# Stepwise changes to an antibody Fv against a GYD domain protein

The target was a GYD domain-containing protein from Halobacteria.

Target sequence: MPTYVVLFEKTDEGRTINPEEAQERRQRGVEMVEEVGGEVTALYYGSGRYDIVGIADLPDGEALGKVQTAYESLGLTAIEAWEVFEPAEWNEILEEAPM

Starting Fv: VH: DVQLKQSGPGLVQPSQSLSITCTVSGFPLSRAQIHWVRQSPGKGLEWLGVIRVSGSASYNAAFISRLTISKDNSKSQVFFKMNSLQANDTGIYYCGRTNLLFLLDYWGQGTSVTVSS VL: DIQMTQTTSSLSASLGDRVTISCRASQDIYIFLNWYQQKPDGTVKLLIYYISNLQSGVPSRFSGSGSGTDYSLTISNLEQEDIATYFCQQNYLSSWTFGGGTKLEIK

Computed backbone of the complex, before any changes:
């Protein structure tokens, strides 16, 4: 199952909610991932540009797109996400790449 | 075609248990959340709890001591059991499916429950 | 828990009227305000989600508005089939709460 990094940046509106209610929003994101057949494997809070960094396994890019679109439609965060690979997986991609 | 079909009547004696089965079709239960809501004359619509994709459940704090929600994904069935019913538990009990935005976009037909006084 | 209040429990109107049903939340619920319609036979349908979005199949005479703590459902041209009880609901928190409902009747 492909792995994705997911980066969250709060919108101006999202910055006005209190920490406990922000936790409700995060839990919904986890549940959205589960509903499309995925799993959130890691979550970290950041002090830099991005407020939350997550790692999730998702069936495909369509599943990612559904979660991203649904979560962003709530207006409290913006999401950047892309597929990531462990070093061993990346080596297999390099060996199998047609040229 | 999405449907939620609820079993069962109806008349329950005080202190007895209520059991309702919600049978779903048109979507995989393994990928959905099912919520329970009741309507009573005294309290209107009241959220009771949810069974999640994982099979874990969460409950309204007022009901946690006597309510159990479970499911069998292979049968596409969700089971609602509430113990120790009293007269103020009289009402209509609904199961409902949420979409990805946590909206109850499909509801069961409701199960009318009367607890005799 | 977030308390949802519909101060009008019953509302009488004539066919063709413009009807507005109000709902107030005990705190800011941002966009997380939904409306459900319960017909006299007990069937319940999602009507409007996240303040103003019409659910598929809902006639355009229905509309929703509001922000913060104050929200409204409007029916612009009342029809016989609109006889129902209308509930607002917040899904801002996972502990969902509903308004008390507004029963709409024809004069």
């Amino acid at each position: 199952m492909p792995t994705y990094v997911v980066l969250f940046e709060k919108t101006d509106e999202g910055r006005t909610i209190n920490p406990e209610e922000a936790q409700e929003r995060r839990q919904r994101g986890v549940e959205m991932v589960e509903e499309v057949g995925g799993e959130v494997t890691a979550l970290y809070y950041g002090s830099g540009r991005y407020d939350i960094v997550g790692i999730a396994d998702l069936p495909d890019g369509e599943a990612l797109g559904k979660v991203q679109t649904a979560y962003e439609s709530l207006g409290l965060t913006a999401i950047e996400a892309w597929e990531v690979f462990e070093p061993a997986e990346w080596n297999e991609i390099l060996e199998e790449a047609p040229m | 075609d999405v449907q939620l079909k609820q079993s069962g009547p109806g008349l329950v004696q005080p202190s007895q248990s209520l059991s309702i089965t919600c049978t779903v079709s048109g979507f995989p239960l393994s990928r959905a959340q099912i919520h329970w809501v009741r309507q009573s004359p005294g309290k209107g619509l009241e959220w009771l709890g949810v069974i999640r994709v994982s099979g874990s459940a969460s409950y309204n704090a007022a009901f946690i001591s006597r309510l159990t929600i479970s499911k069998d994904n292979s049968k596409s069935q969700v089971f609602f059991k509430m113990n120790s019913l009293q007269a103020n538990d009289t009402g209509i009990y609904y199961c409902g499916r949420t979409n990805l935005l946590f909206l109850l976009d499909y509801w069961g037909q409701g199960t009318s429950v009367t607890v005799s006084s | 828990d977030i308390q949802m209040t519909q101060t009008t429990s019953s509302l009488s109107a004539s066919l063709g009227d413009r009807v507005t049903i109000s709902c107030r939340a005990s705190q800011d619920i941002y966009i997380f305000l939904n409306w459900y319609q319960q017909k006299p036979d007990g069937t319940v349908k999602l009507l409007i989600y996240y303040i103003s979005n019409l659910q598929s199949g809902v006639p355009s005479r229905f509309s929703g508005s509001g922000s913060g703590t104050d929200y409204s459902l409007t029916i612009s041209n009342l029809e016989q089939e609109d006889i129902a009880t209308y509930f607002c609901q917040q899904n801002y928190l996972s502990s969902w709460t509903f308004g008390g409902g507004t029963k709409l009747e024809i004069k």

All structures and binding outcomes here were computed, and none was measured in an experiment.

## 1. Heavy Leu100His

Heavy Leu100 (residues are numbered sequentially along each chain) sat in CDR-H3, against the target's Met32, Glu35, Val36, Lys66 and Ala70. With histidine there, the Fv was predicted to bind far more weakly, so the starting design remained the reference, the best design so far. The variant could not be placed reliably on the target. A polar ring probably suited this largely hydrophobic patch poorly.

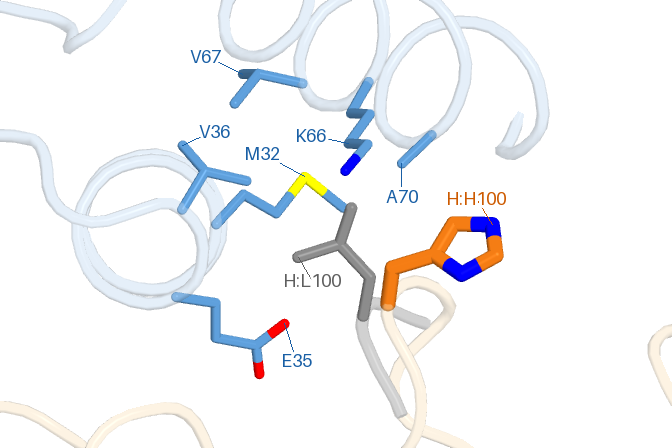
Heavy Leu100His beside target Met32, Val36, Lys66 and Ala70, with the old side chain gray, the new one orange and target residues blue. Each close-up shows one of several predicted models, with close polar atoms joined by dashes; the discussion ignores those that don't recur across predictions.

## 2. Heavy Phe102Tyr

Heavy Phe102, also in CDR-H3, rested against target Arg28, Glu31 and Met32. Tyrosine ranked better, and this variant became the reference.

The new ring touched only Arg28. That arginine gained a backbone hydrogen bond with heavy Leu100 and lost those with light Asn91 and Tyr92, while light Phe32 picked up target Arg25. The added hydroxyl made no evident hydrogen bond to the target, so the benefit may have come from this resettling of the interface.

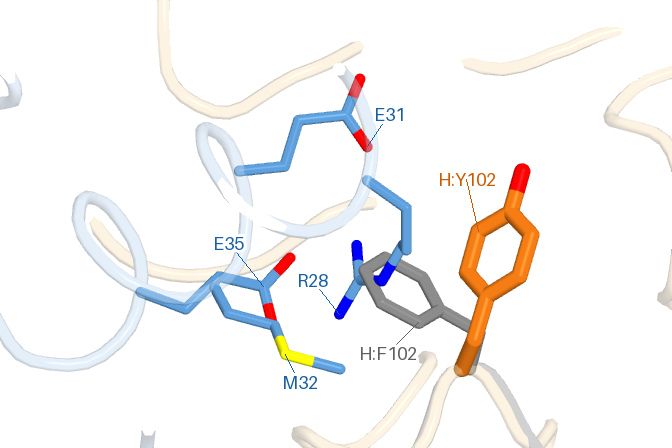
Heavy Phe102Tyr with target Arg28, Glu31 and Met32.

## 3. Light Ser94Thr

In CDR-L3, light Ser94 hydrogen-bonded to target Glu24 through both backbone and side chain. Threonine was computed to be strongly unfavorable and was dropped. No trustworthy complex emerged. Threonine retains a hydroxyl, so its extra methyl may have crowded the site or strained the loop.

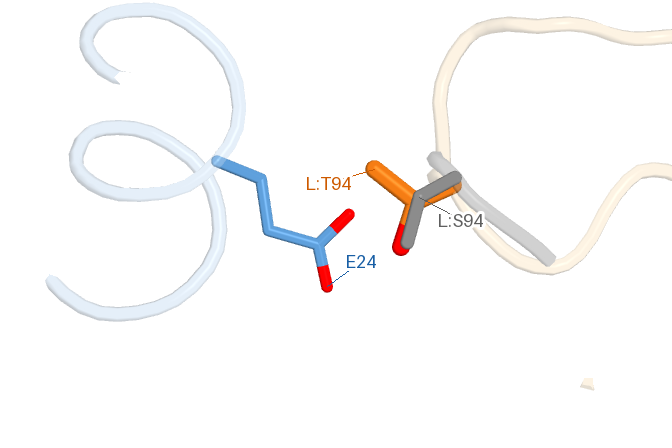
Light Ser94Thr, overlaid on the reference structure, with target Glu24.

## 4. Light Ile31Arg

Light Ile31, in CDR-L1, leaned on target Leu74. Arginine was predicted to boost binding, and it joined heavy Tyr102 in the reference.

The new side chain formed a salt bridge with target Glu13 and a hydrogen bond to the backbone of Leu74. Its length and positive charge apparently let it reach polar partners that isoleucine could not use.

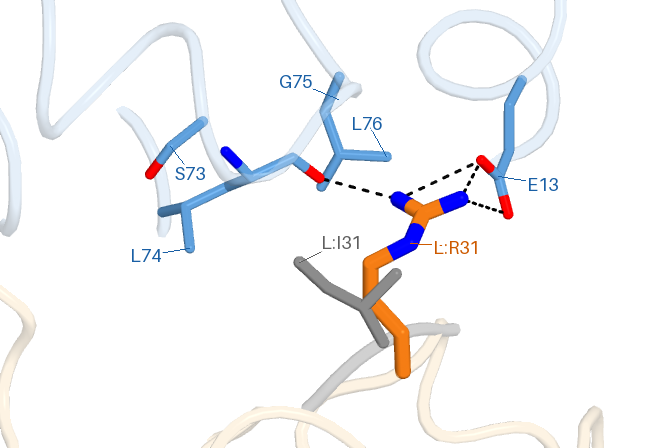
Light Ile31Arg with target Glu13, Leu74 and Gly75.

## 5. Light Tyr30Asp

The neighboring light Tyr30 lay against target Glu13 and Ile17 and hydrogen-bonded to Thr16. The calculation heavily disfavored aspartate, and tyrosine stayed. The variant's position on the target was uncertain. Aspartate was probably too short to replace the tyrosine's contacts, and its charge may also have repelled Glu13.

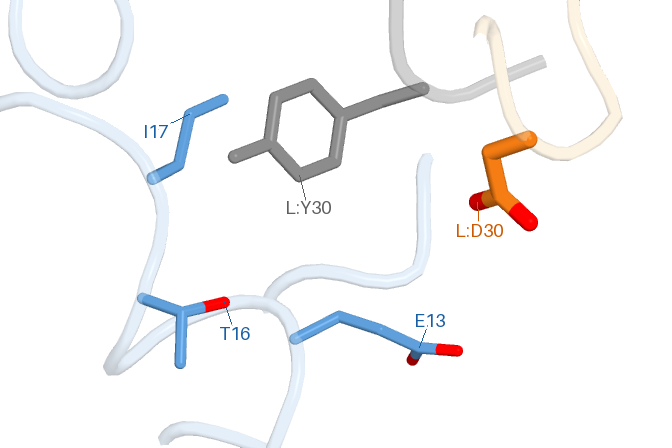
Light Tyr30Asp with target Glu13, Thr16 and Ile17.

## 6. Light Phe32Met

Light Phe32, further along CDR-L1, contacted target Arg25, Leu74 and Leu76. Methionine ranked far worse and was not kept. Without a dependable model the cause remained open, but a flexible chain may have filled this space less well than a flat, rigid ring, even though both are hydrophobic.

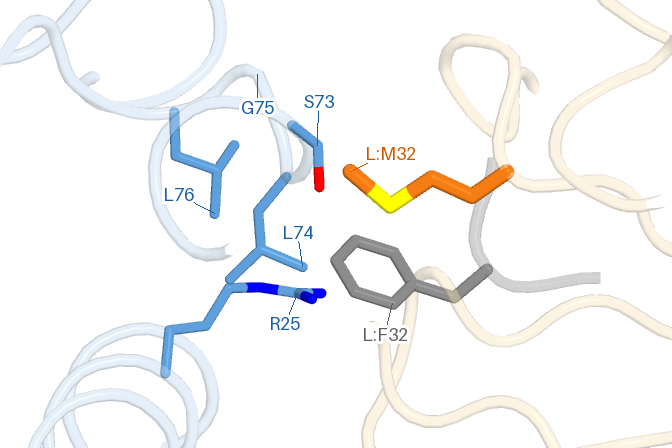
Light Phe32Met with target Arg25, Leu74 and Leu76.

## 7. Light Tyr50Phe

From CDR-L2, light Tyr50 touched target Leu74. Removing its hydroxyl was predicted to diminish binding sharply, leaving the reference as it was. The modelling settled on no convincing complex. Tyrosine had shown no hydrogen bond to the target, so the contacts did not explain this loss.

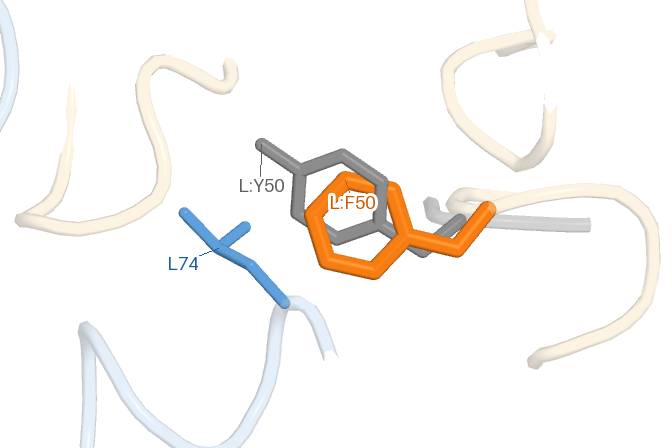
Light Tyr50Phe with target Leu74.

## 8. Heavy Leu100Ser

In the reference, heavy Leu100 nestled against target Met32, Val36, Lys66 and Ala70 and had a backbone hydrogen bond with Arg28. Serine was computed to be highly unfavorable, so leucine was retained. As with histidine, the binding arrangement was unresolved. That both a small and a bulky polar residue fared badly suggested a need for leucine's nonpolar surface.

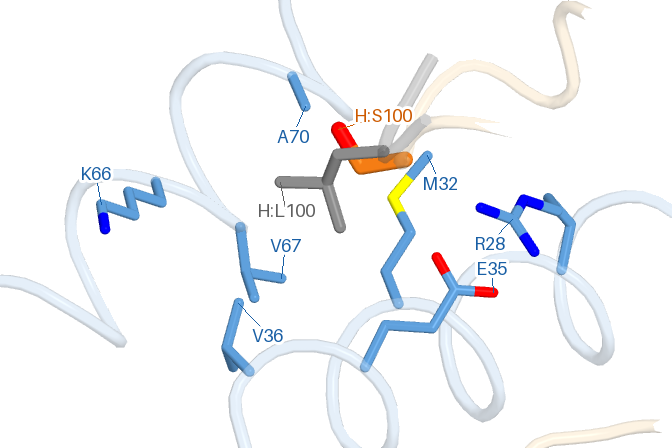
Heavy Leu100Ser, overlaid on the reference structure, with target Arg28, Met32, Val36, Lys66 and Ala70.

## 9. Light Tyr30Met

This step replaced light Tyr30, the partner of target Glu13, Thr16 and Ile17, with methionine. The variant was predicted to bind much more weakly and was set aside.

Methionine still touched Glu13 and Ile17, but the hydrogen bond to Thr16 was gone. Elsewhere, heavy Val53 lost target Glu35 and light Tyr92 no longer lay against target Arg25. Together with the aspartate result, this suggested that the site needed tyrosine's pairing of a broad ring with a far-reaching hydroxyl.

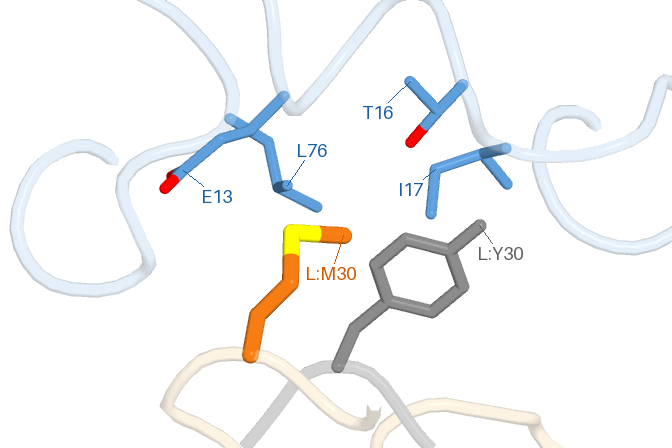
Light Tyr30Met with target Glu13, Thr16 and Ile17.

## 10. Light Ser94Pro

By this point, light Ser94 held target Glu24 through a backbone hydrogen bond alone. Proline ranked far worse and was discarded. It yielded no reliable structure of the complex. Proline lacks a backbone NH to donate and restricts loop shape, either of which could have disturbed the approach to Glu24.

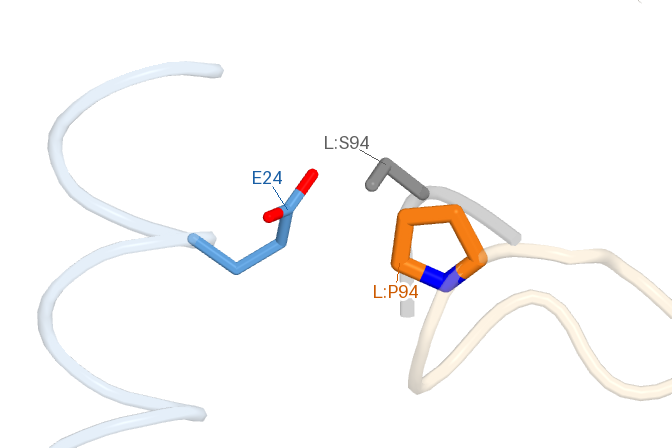
Light Ser94Pro with target Glu24.

## 11. Light Arg31Thr

Light Arg31 linked target Glu13 to the backbone of Leu74. Threonine in its place was strongly disfavored by the calculation, and arginine stayed. The Fv could not be positioned with confidence. A short, neutral side chain could not form the salt bridge and was unlikely to span the two partners.

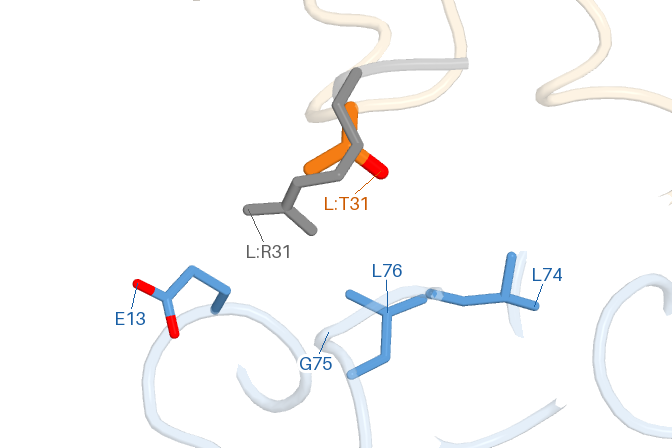
Light Arg31Thr with target Glu13 and Leu74.

## 12. Light Ser94Asn

Here asparagine replaced light Ser94, whose backbone bonded to target Glu24. The change was predicted to diminish binding greatly and was not carried forward.

Asparagine preserved that bond, pressed against Glu24 and added a hydrogen bond to target Arg28. Meanwhile, heavy Leu100 lost its backbone bond with Arg28, so a local gain may have come at the expense of CDR-H3. Threonine, proline and asparagine are all larger than serine, which hinted that this position tolerated little extra bulk.

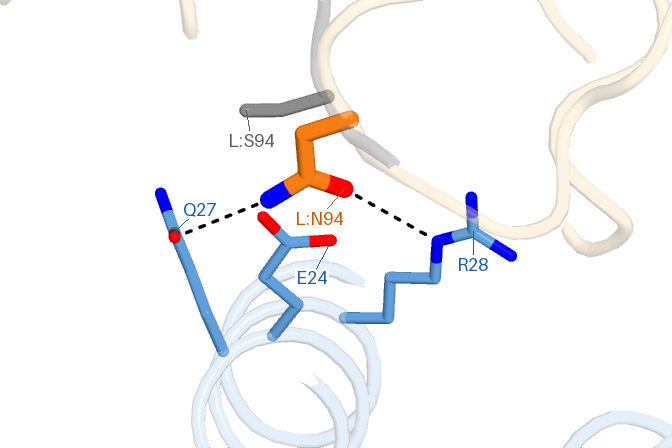
Light Ser94Asn with target Glu24, Gln27 and Arg28.

## 13. Light Arg31Asn

Asparagine was next tried in place of light Arg31, which engaged target Glu13 and the Leu74 backbone. It ranked far below the reference and was dropped. No credible complex was obtained. Asparagine can donate hydrogen bonds but, like isoleucine and threonine, lacks the reach and charge that probably made arginine useful.

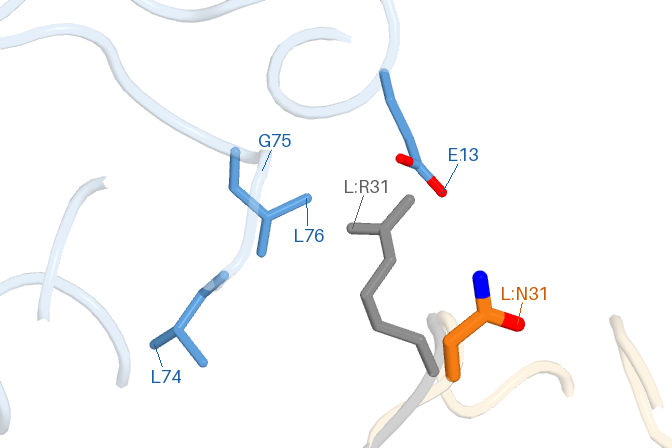
Light Arg31Asn, overlaid on the reference structure, with target Glu13 and Leu74.

## 14. Light Leu93Arg

Light Leu93, in CDR-L3, lay alongside target Glu21 and Glu24. With arginine, the Fv was predicted to bind far more weakly, and the reference stood. The model was too uncertain to show new contacts. Nearby glutamates did not guarantee a useful salt bridge: leucine may have fitted their nonpolar stems, and target Arg25 may have opposed another positive charge.

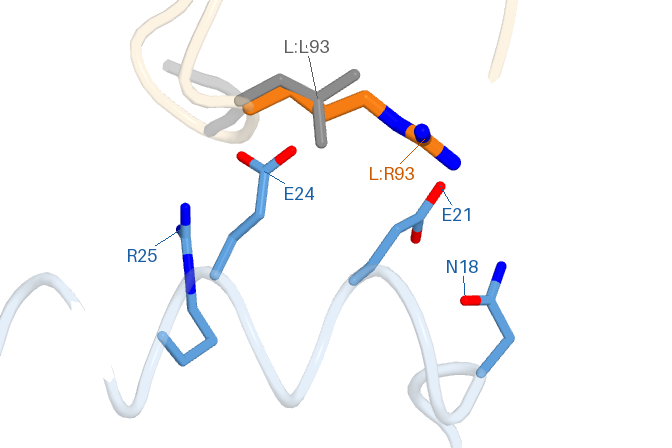
Light Leu93Arg, overlaid on the reference structure, with target Glu21, Glu24 and Arg25.

## 15. Heavy Leu101Val

Heavy Leu101, in CDR-H3, touched target Ala70. Valine was computed to be very unfavorable and was not adopted. Its complex was poorly defined. The shorter, β-branched side chain may have fallen short of Ala70 or altered the loop, though so modest a contact hardly explained so large a loss.

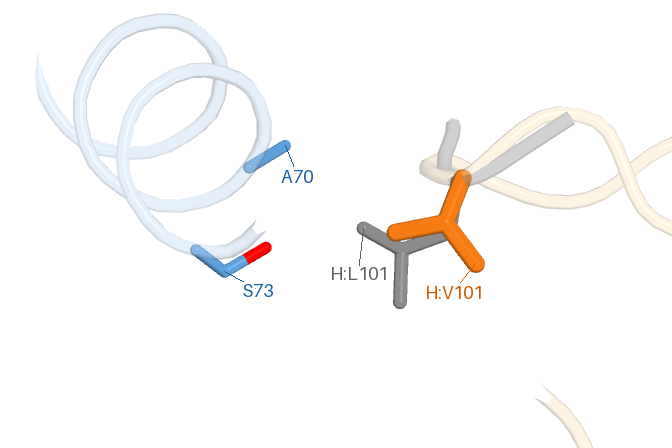
Heavy Leu101Val, overlaid on the reference structure, with target Ala70 and Ser73.

## The resulting design

The best design carried heavy Phe102Tyr + light Ile31Arg. It ranked far better than the start, and its interface was predicted with moderate confidence.

Final Fv: VH: DVQLKQSGPGLVQPSQSLSITCTVSGFPLSRAQIHWVRQSPGKGLEWLGVIRVSGSASYNAAFISRLTISKDNSKSQVFFKMNSLQANDTGIYYCGRTNLLYLLDYWGQGTSVTVSS VL: DIQMTQTTSSLSASLGDRVTISCRASQDIYRFLNWYQQKPDGTVKLLIYYISNLQSGVPSRFSGSGSGTDYSLTISNLEQEDIATYFCQQNYLSSWTFGGGTKLEIK

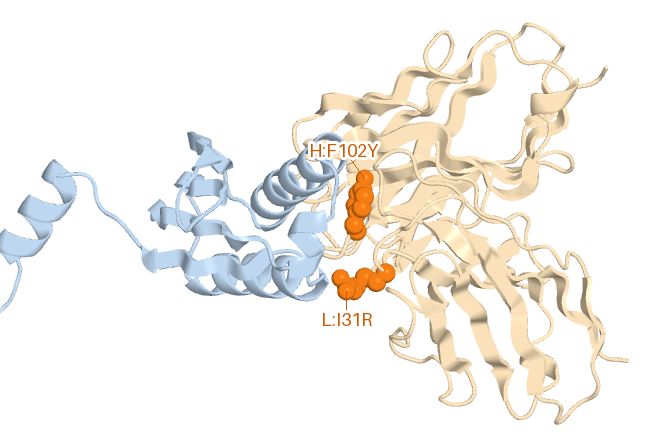
The final complex, with the target pale blue, the Fv pale orange and the changed side chains as orange spheres.

## What the predictions favored

In the heavy chain, the predictions favored leucine at 100 for the hydrophobic patch around target Met32, Val36 and Ala70, leucine at 101 beside Ala70, and tyrosine at 102 against Arg28.

In the light chain, they favored a long, positive arginine at 31, reaching target Glu13 and the Leu74 backbone. Aromatic residues surrounded it: Tyr30 bonding to target Thr16, and Phe32 and Tyr50 covering Leu74. Near target Glu21 and Glu24, leucine at 93 and a small serine at 94 were preferred. Other contacts, including light Gln27 and Tyr92 with target Glu21 and heavy Gln33 and Arg52 with target Glu31, persisted but were never tested.

The calculations argued against polar residues at heavy 100, loss of the rings at light 30 and 32, short side chains at light 31, arginine at light 93 and added bulk at light 94. Even the conservative light Tyr50Phe and heavy Leu101Val were disfavored, so chemical similarity alone was a poor guide on this surface.